# An antibody Fv interface with an HTH cro/C1-type domain

The target was an HTH cro/C1-type domain-containing protein.

Target sequence: MKTKVKELRTEVKMTQQQLADLVYVSSRTIISIEKGQYSPSLMLAYRMAQVFGVTVEDLCCLKENKELEDRQYEDL

Starting Fv, with heavy chain (HC) and light chain (LC) each numbered sequentially: VH: EVQLVESGGGLVQPGRSLRLSCTASGFTFEEDFIDWVRQAPGKGLEWVAEIATDESDTHTEYAESVKGRFTISRDDSKSIVYLQMNSLRTEDTALYYCTRVIVDFEGDQDYDFMDVWGKGTTVTVSS VL: DIQMTQSPSSVSASVGDRVTITCRASQSVEFFDNWYQQKPGKAPKLLIYKANTLESGVPSRFSGSGSGTDFTLTISSLQPEDFASYFCQQDNLIFLTFGGGTKVEME

A model of the two together, with the target as the first chain:
């Protein structure tokens, strides 16, 4: 899943450990989200969205991710 | 078969440098967490450094005992992880292992462990 | 930093004995303890992860238990191949920290 976590975090000069502490996960969880290897739960996405003052839809790029996923159904 | 092979160890004097290499066999490093762990003769295991990388970014962490002296890096094209060791001290004498760290999830909580270990390469720092 | 205190540092035992090794964290760790076996001249090998889950191929005589600050590894009936060193490892939020190790020796 593509997210804006890395962009928003670096924009405010926050480390991965600092974000992890604020949302009660490890830095490896934040790293895995930024690498696209782990999709956060809805509640974790909401906690991160609140840290950055954005919506979950924006943080998690839901419109773009939906479009990419919908293309999989077109490849038959 | 998945294997890790370390190389580059040797005998060096205090204050000198060495570069260790870790090469993957049977898989590639592209999305893995790779760590260095060392073991002094007759002693336990000590975590040294970690690297995790994706297509555009690299994350590194170091044990306090090696910060500022050691640098972990990788060459994606060769599936090699390096440990550059500068300003070596006698207490850095150890067998150095390269490991693969599995990062998996139970909900949003990660659980991490080292599932693949190399055989190690020996670093001796002595006058 | 979380420090791991592993005890005993060594134990002398015979084949068939029950062996218990403990690992104590300096602070409550919320999640997981791992256990590794190291035979002389060999690299460590994962035995148990997530406190009590056996790695594939590990004999059922090995078991793990505990939570919070106190964890145990138990070998229910020691076999000749079990004479080795054992290390606990805590999964903390930044990096993995090892206990000092326990050497299990033939009596």
């Amino acid at each position: 899943m593509k997210t804006k976590v890395k962009e928003l975090r670096t924009e405010v000069k926050m480390t991965q450990q600092q974000l992890a502490d604020l949302v009660y996960v490890s830095s490896r969880t934040i790293i895995s989200i930024e690498k696209g290897q782990y999709s956060p739960s809805l509640m974790l996405a909401y906690r991160m969205a609140q840290v950055f003052g954005v919506t979950v839809e924006d943080l998690c790029c839901l419109k773009e991710n939906k479009e990419l996923e919908d293309r999989q159904y077109e490849d038959l | 078969e998945v294997q890790l092979v370390e190389s580059g160890g040797g005998l060096v004097q205090p204050g000198r440098s060495l570069r260790l290499s870790c090469t993957a066999s049977g898989f590639t490093f592209e999305e893995d967490f790779i760590d260095w762990v060392r073991q002094a003769p007759g002693k336990g295991l000590e975590w040294v450094a970690e690297i995790a990388t994706d297509e555009s970014d690299t994350h590194t962490e170091y044990a306090e005992s090696v910060k500022g002296r050691f640098t972990i890096s990788r060459d994606d094209s060769k599936s090699i992880v390096y440990l550059q060791m500068n300003s070596l001290r006698t207490e850095d004498t150890a067998l150095y292992y390269c490991t693969r760290v599995i990062v998996d999830f139970e909900g949003d909580q990660d659980y991490d462990f080292m599932d693949v270990w190399g055989k190690g390469t020996t670093v001796t720092v002595s006058s | 930093d979380i420090q791991m205190t592993q005890s005993p540092s060594s134990v002398s035992a015979s084949v068939g004995d029950r062996v218990t090794i403990t690992c104590r964290a300096s602070q409550s760790v919320e999640f997981f303890d791992n256990w590794y076996q190291q035979k002389p001249g060999k690299a460590p090998k994962l035995l148990i992860y997530k406190a009590n889950t056996l790695e594939s191929g590990v004999p059922s005589r090995f078991s793990g238990s505990g939570s919070g600050t106190d964890f145990t590894l138990t070998i229910s009936s020691l076999q000749p191949e079990d004479f080795a060193s054992y290390f606990c490892q805590q999964d903390n939020l930044i990096f993995l920290t090892f206990g000092g190790g326990t050497k299990v020796e033939m009596e």

All structures and binding outcomes were computational predictions, and none was measured experimentally.

## The HC CDR1 loop

Carrying HC F33M, the binder was predicted to attach less firmly than the starting design, which remained the baseline. HC Phe33 had rested against target Arg28 and Ile31, whereas the methionine variant could not be placed reliably. A flexible chain was perhaps a poor substitute for the flat ring.

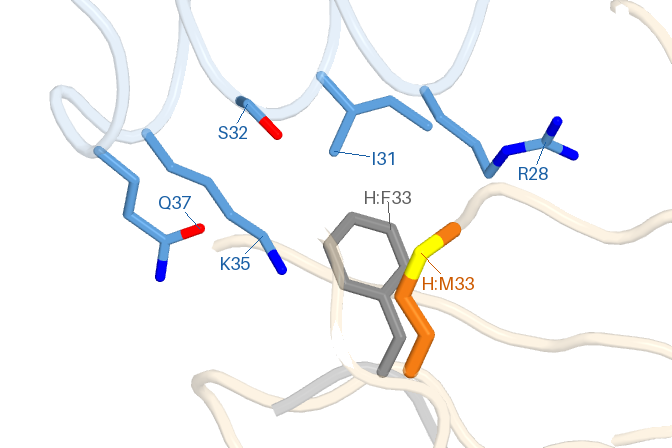
HC F33M near target Arg28 and Ile31, with the old side chain gray, the new one orange and target residues blue. Each close-up shows one of several predicted models, with close polar atoms joined by dashes; the text follows the consensus of the predictions, so the two can differ.

The predicted result of HC D32Y was improved binding, and this variant became the baseline. HC Asp32 had only grazed target Lys35, and the tyrosine made no lasting contact. Nearby, a backbone hydrogen bond to Lys35 passed from HC Glu31 to HC Glu30. HC Glu31 also lost a hydrogen bond to target Gln37, and HC Asp57 its packing against target Lys6. The benefit was probably indirect, possibly through loop shape.

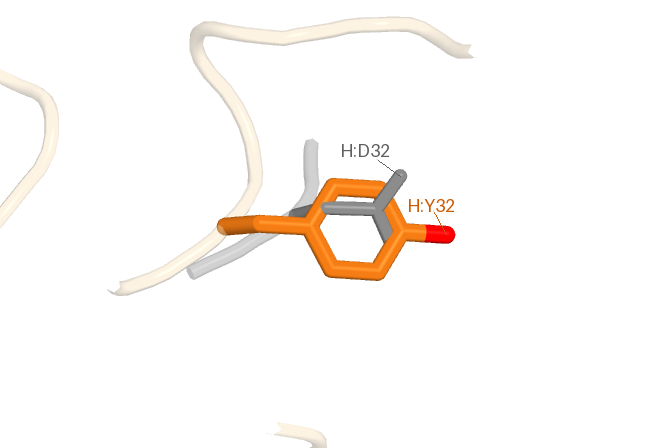
HC D32Y, with no target residue near enough to be drawn.

## HC CDR3 against the target helix

HC V103D greatly weakened predicted binding. The valine had lain at the fringe of target Arg28 and Ser32, and the aspartate variant had no dependable binding orientation. Despite the nearby arginine, the site seemed to suit a nonpolar group, perhaps because a carboxylate there would have to shed water.

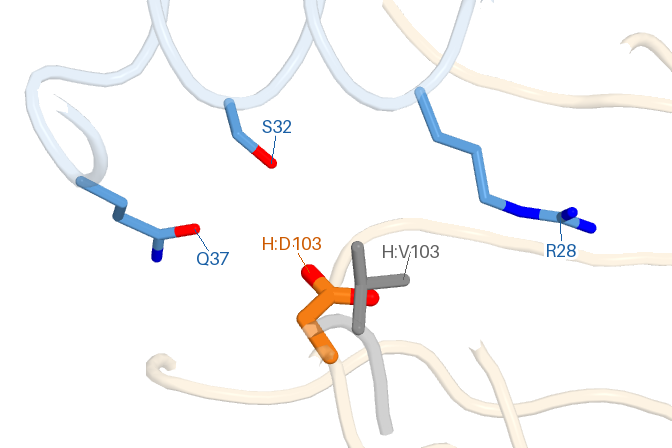
HC V103D with target Arg28, Ser32 and Gln37.

With HC F105N, computed binding went down. The phenylalanine had covered target Thr29, Ser32 and Tyr38. Asparagine stayed against Tyr38 and hydrogen-bonded to the other two, while HC Asp54 came near the like charge of target Glu34. The new polar bonds apparently did not repay the lost hydrophobic surface.

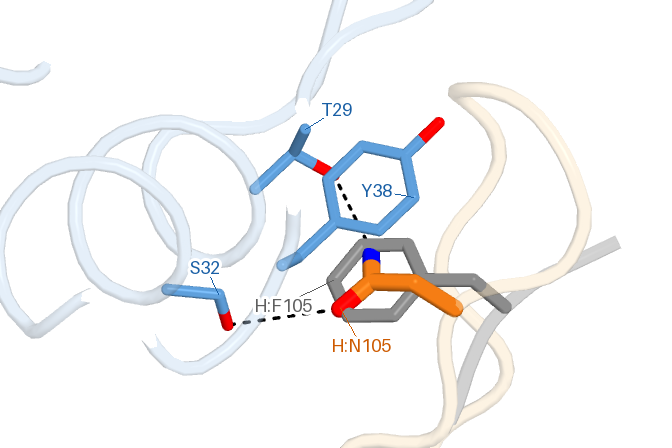
HC F105N with target Thr29, Ser32 and Tyr38.

With HC F105L, the binder was expected to bind less tightly. Leucine still met target Thr29 and Tyr38 but no longer Ser32, and the backbone hydrogen bond from HC Gly107 to Tyr38 disappeared. Hydrophobicity alone thus seemed insufficient to replace the ring in this baseline.

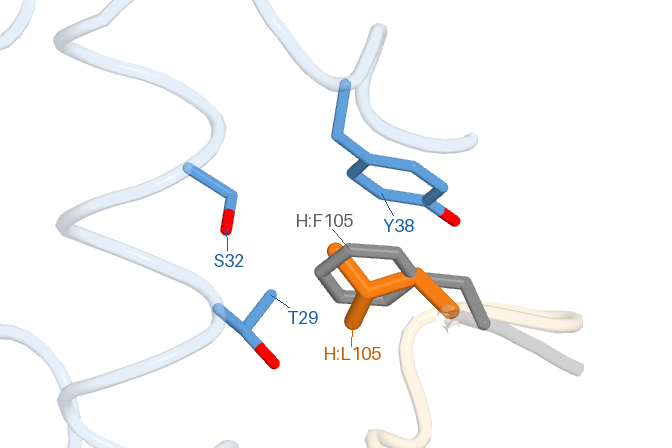
HC F105L beside target Thr29, Ser32 and Tyr38.

## HC CDR2 and the surroundings of target Arg28

With HC D57T, HC D110E and LC D91Q, the modelled binder gripped the target worse. HC Thr57 stayed against target Gln16 but lacked the aspartate's salt bridge to target Arg9. HC Glu110 kept a hydrogen bond to target Ser26 and added one to Thr29, but lost the bridge to Arg28. LC Gln91 gave up a marginal contact with that arginine, and HC Asp108 lost backbone bonds to target Thr29 and Tyr38, along with packing against the latter. No single change could be blamed.

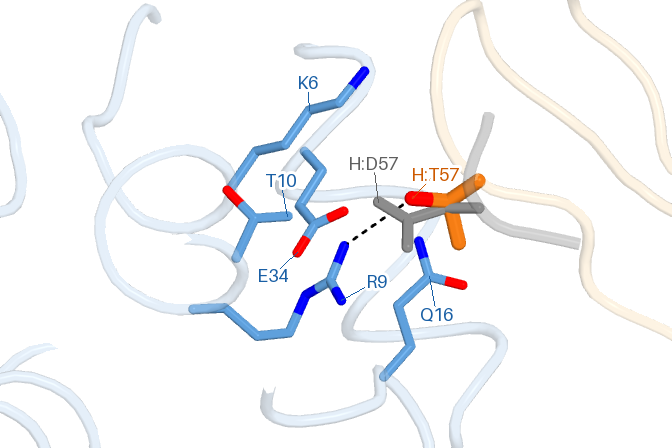
HC D57T with target Lys6, Arg9, Gln16 and Glu34.

Carrying HC D54N, HC D57I and LC L93K, the binder was predicted to attach less firmly. The aspartates had formed salt bridges with target Lys6 and Arg9, respectively. In their place, HC Asn54 leaned on target Lys35 and HC Ile57 on target Lys6 and Glu34, while LC Lys93 made fuller contact with target Ser26. The added packing may not have offset the lost charge pairs.

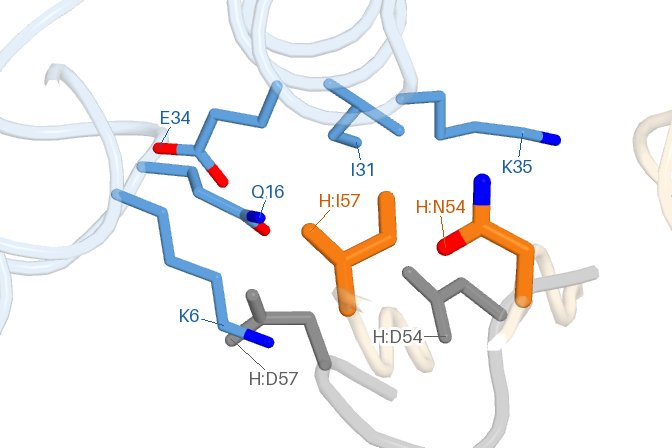
HC D57I and HC D54N near target Lys6, Glu34 and Lys35, with the old binder laid onto the new pose.

HC F33E severely weakened predicted binding. The ring that had lain against target Arg28 and Ile31 was gone, and no trustworthy complex emerged. Together with the methionine result, this suggested that aromatic packing mattered more here than a charge complementary to the arginine.

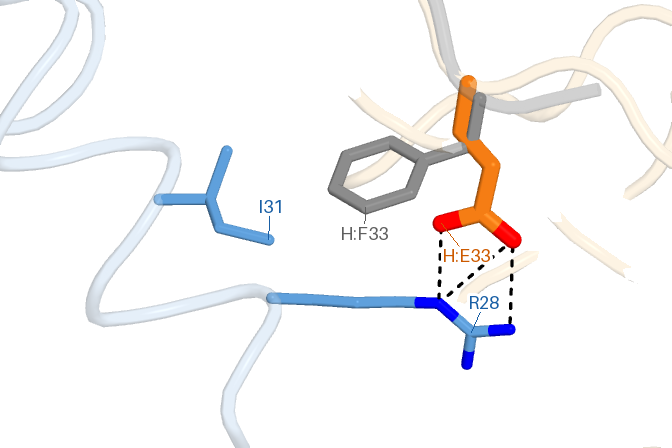
HC F33E with target Arg28 and Ile31.

With HC D112V, computed binding went up, and the change joined HC D32Y in the baseline. Valine preserved the aspartate's packing against target Arg28 while giving up its salt bridge. Because HC Glu50 and HC Asp110 already paired with that arginine, another carboxylate may have cost more to bury than it returned.

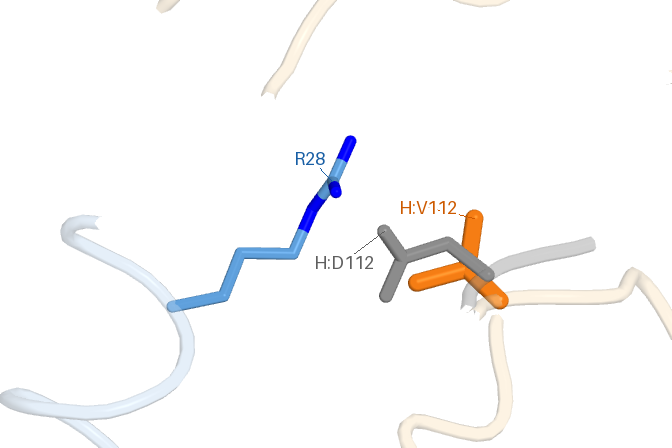
HC D112V beside target Arg28.

With LC L93S, the binder was expected to bind less tightly. The leucine's backbone hydrogen bond to target Arg28 gave way to a glancing contact, and both HC Asp110 and LC Asp91 lost their salt bridges to it. In this setting, leucine may have helped position the loops around the arginine.

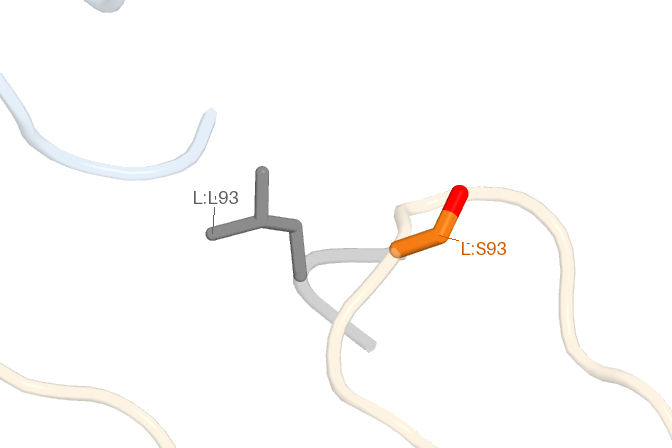
LC L93S, with no target residue within drawing distance.

## Contacts from target Lys6 to Tyr38

With HC T53I, HC V103M and HC F105I, the modelled grip on the target worsened. HC Ile53 packed against target Lys35 where threonine had made a backbone hydrogen bond, and HC Met103 stayed against target Arg28. Of the phenylalanine's partners, HC Ile105 retained only target Tyr38. Backbone bonds from HC Glu30, Glu31 and Gly107 to target Lys35, Gln37 and Tyr38 also vanished, suggesting a broad loosening that could not be assigned to one change.

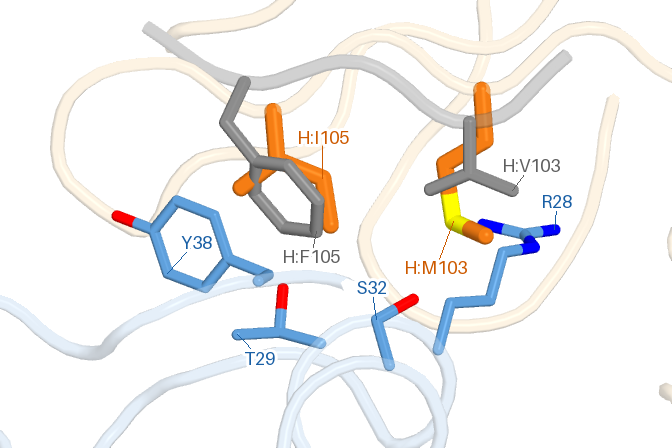
HC F105I and HC V103M with target Arg28, Thr29, Ser32 and Tyr38.

Carrying HC D54Q, the binder was predicted to hold the target less firmly. Glutamine removed the like-charge approach to target Glu34, but also the salt bridge to target Lys6. It made a backbone hydrogen bond to target Lys35 as HC Glu30 lost its own. A new bridge from HC Glu55 to Lys35 and packing of HC His59 against target Ser27 apparently did not compensate.

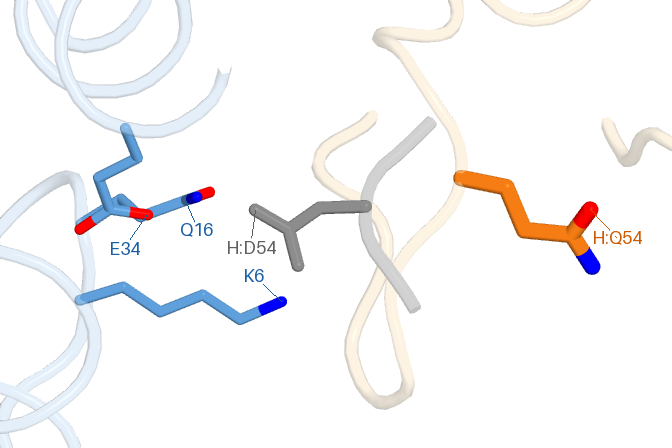
HC D54Q with target Lys6, Gln16 and Glu34.

The predicted result of HC D57Q, HC F105N and HC D108N was far poorer binding, with no reliably placed complex. In the baseline, HC Asp57 had paired with target Arg9, and HC Phe105 had covered target Thr29, Ser32 and Tyr38. HC Asp108 had hydrogen-bonded to target Thr29, Tyr38 and Ser41 and touched Leu44. Disturbing this network was plausibly costly, although HC F105N had been unfavorable alone and the share of HC D108N was unknown.

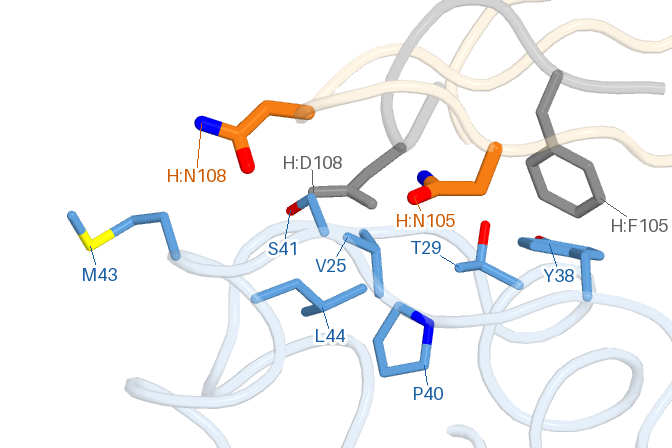
HC D108N and HC F105N with target Thr29, Tyr38, Ser41 and Leu44.

HC E50Y sharply weakened computed binding. The glutamate had formed a salt bridge with target Arg28, and the tyrosine variant found no convincing pose. Lost charge, added bulk or both could have been responsible.

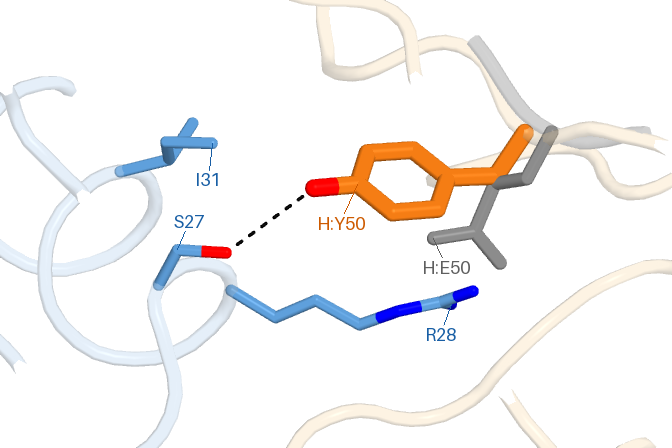
HC E50Y with target Ser27, Arg28 and Ile31.

## The CDR3 loops and their neighbors

With HC D54S, HC V103L and HC G107D, predicted binding fell. HC Ser54 lost the bridge to target Lys6, HC Leu103 maintained packing against target Arg28, and HC Asp107 merely brushed target Tyr38, to which glycine had made a backbone hydrogen bond. Bonds from HC Glu30 to target Lys35 and from HC Asp110 to target Thr29 also disappeared, so the decline may have reflected accumulated polar losses.

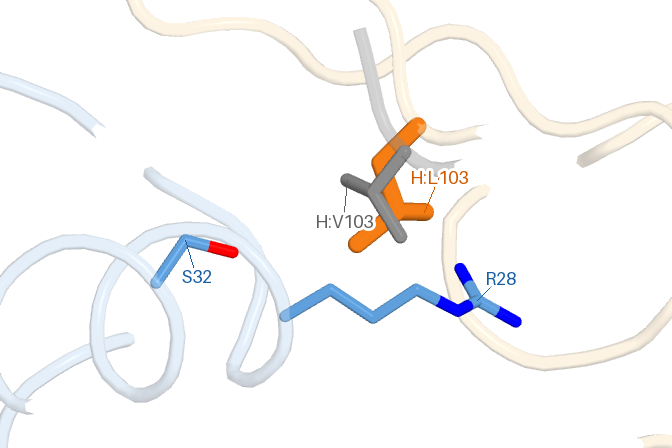
HC V103L with target Arg28 and Ser32.

With HC F105I, LC L93S and LC F95P, the binder was expected to bind more tightly, and all three changes entered the baseline. HC Ile105 lay against target Thr29 and Tyr38 but not Ser32. Neither LC Ser93 nor LC Pro95 contacted the target steadily, whereas the leucine had made a backbone bond to target Arg28 and the phenylalanine had skimmed it. Also lost were hydrogen bonds from HC Gly107 to target Tyr38 and from HC Asp110 to target Thr29, and the bridge from LC Asp91 to target Arg28.

These contacts did not explain the gain. LC L93S had been unfavorable alone, and HC F105I had appeared in a poorer combination. Proline may have reshaped LC CDR3, but no variant isolated it.

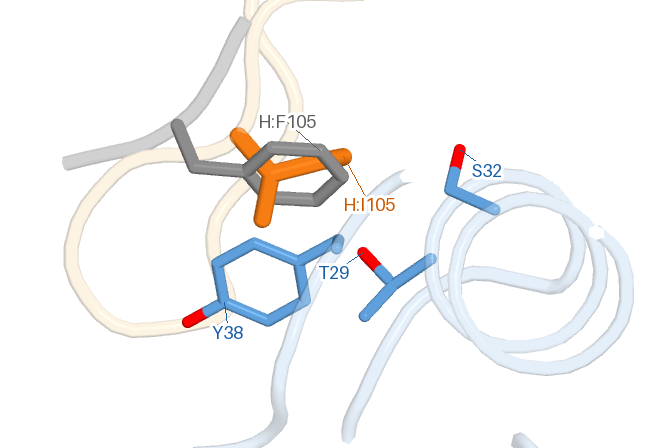
HC F105I with target Thr29, Ser32 and Tyr38.

With HC D54P, HC G107D and HC Q109R, the modelled binder gripped the target about the same, and the baseline was retained. HC Asp54 had no stable contact in this baseline, and proline only grazed target Lys35. HC position 107 stayed marginal to target Tyr38, and HC Arg109 lost the glutamine's faint contact with target Thr29. These positions seemingly had little to lose in this setting, although contacts of HC Glu31 with target Gln37 and HC Ala52 with target Ile31 lapsed.

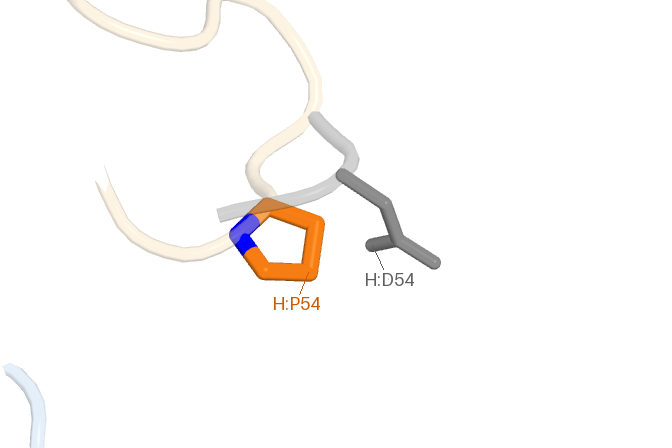
HC D54P, with no target residue close enough to appear.

Carrying HC Y32W, HC E50A and HC D110P, the binder was predicted to attach less firmly. HC Trp32 lost the tyrosine's slight contact with target Lys35. The other changes each removed a salt bridge to target Arg28, and HC Pro110 packed against that arginine and target Ser26 without the former hydrogen bond to the serine. HC Glu61 gained a bridge to Arg28, while HC Asp57 approached the like charge of target Glu34. Poorer pairing with the arginine was a plausible cause, though the changes were not separated.

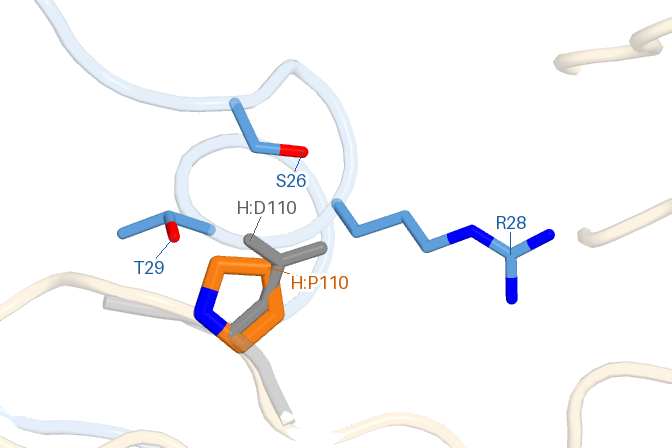
HC D110P with target Ser26, Arg28 and Thr29.

## The interface as a whole

The best design carried HC D32Y, HC F105I, HC D112V, LC L93S and LC F95P. It was predicted to bind far better than the starting Fv, with moderate confidence in the modelled interface.

Final sequence: VH: EVQLVESGGGLVQPGRSLRLSCTASGFTFEEYFIDWVRQAPGKGLEWVAEIATDESDTHTEYAESVKGRFTISRDDSKSIVYLQMNSLRTEDTALYYCTRVIVDIEGDQDYVFMDVWGKGTTVTVSS VL: DIQMTQSPSSVSASVGDRVTITCRASQSVEFFDNWYQQKPGKAPKLLIYKANTLESGVPSRFSGSGSGTDFTLTISSLQPEDFASYFCQQDNSIPLTFGGGTKVEME

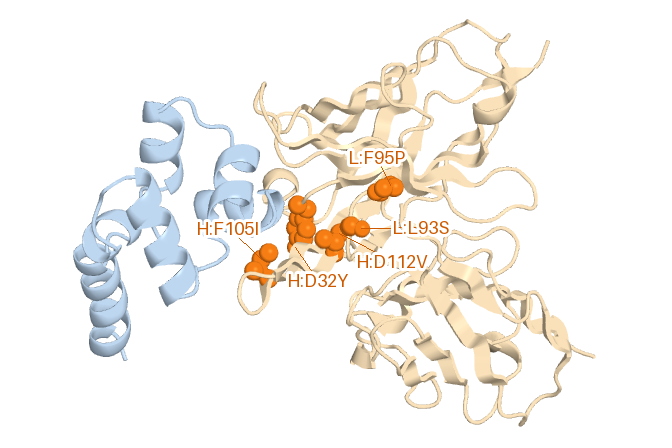
The final complex, with the target pale blue, the binder pale orange and side chains differing from the start as orange spheres.

The predictions favored a binder that surrounded target Arg28 with both charge and nonpolar surface: carboxylates at HC 50 and 110, valines at HC 103 and 112, and a phenylalanine at HC 33 that also reached target Ile31. Beside this site, they favored a hydrophobic residue at HC 105 against target Thr29 and Tyr38, with the best shape depending on the accompanying changes. The best design also retained HC Asp108, hydrogen-bonded to target Thr29, Tyr38 and Ser41. Support came from HC Ala52 and His59 against target Ile31, HC CDR1 backbone bonds to target Lys35 and Gln37, and an HC CDR2 acid, finally Glu55, paired with target Lys6.

The predictions argued most strongly against acids at HC 33 or 103, tyrosine at HC 50, and amides introduced together at HC 57, 105 and 108. Variants that removed HC CDR2 acids engaged with target Lys6 or Arg9 also fared worse. Extra contacts were a poor guide on their own, since every predicted improvement gave up a polar interaction while preserving the core around target Arg28 and Tyr38.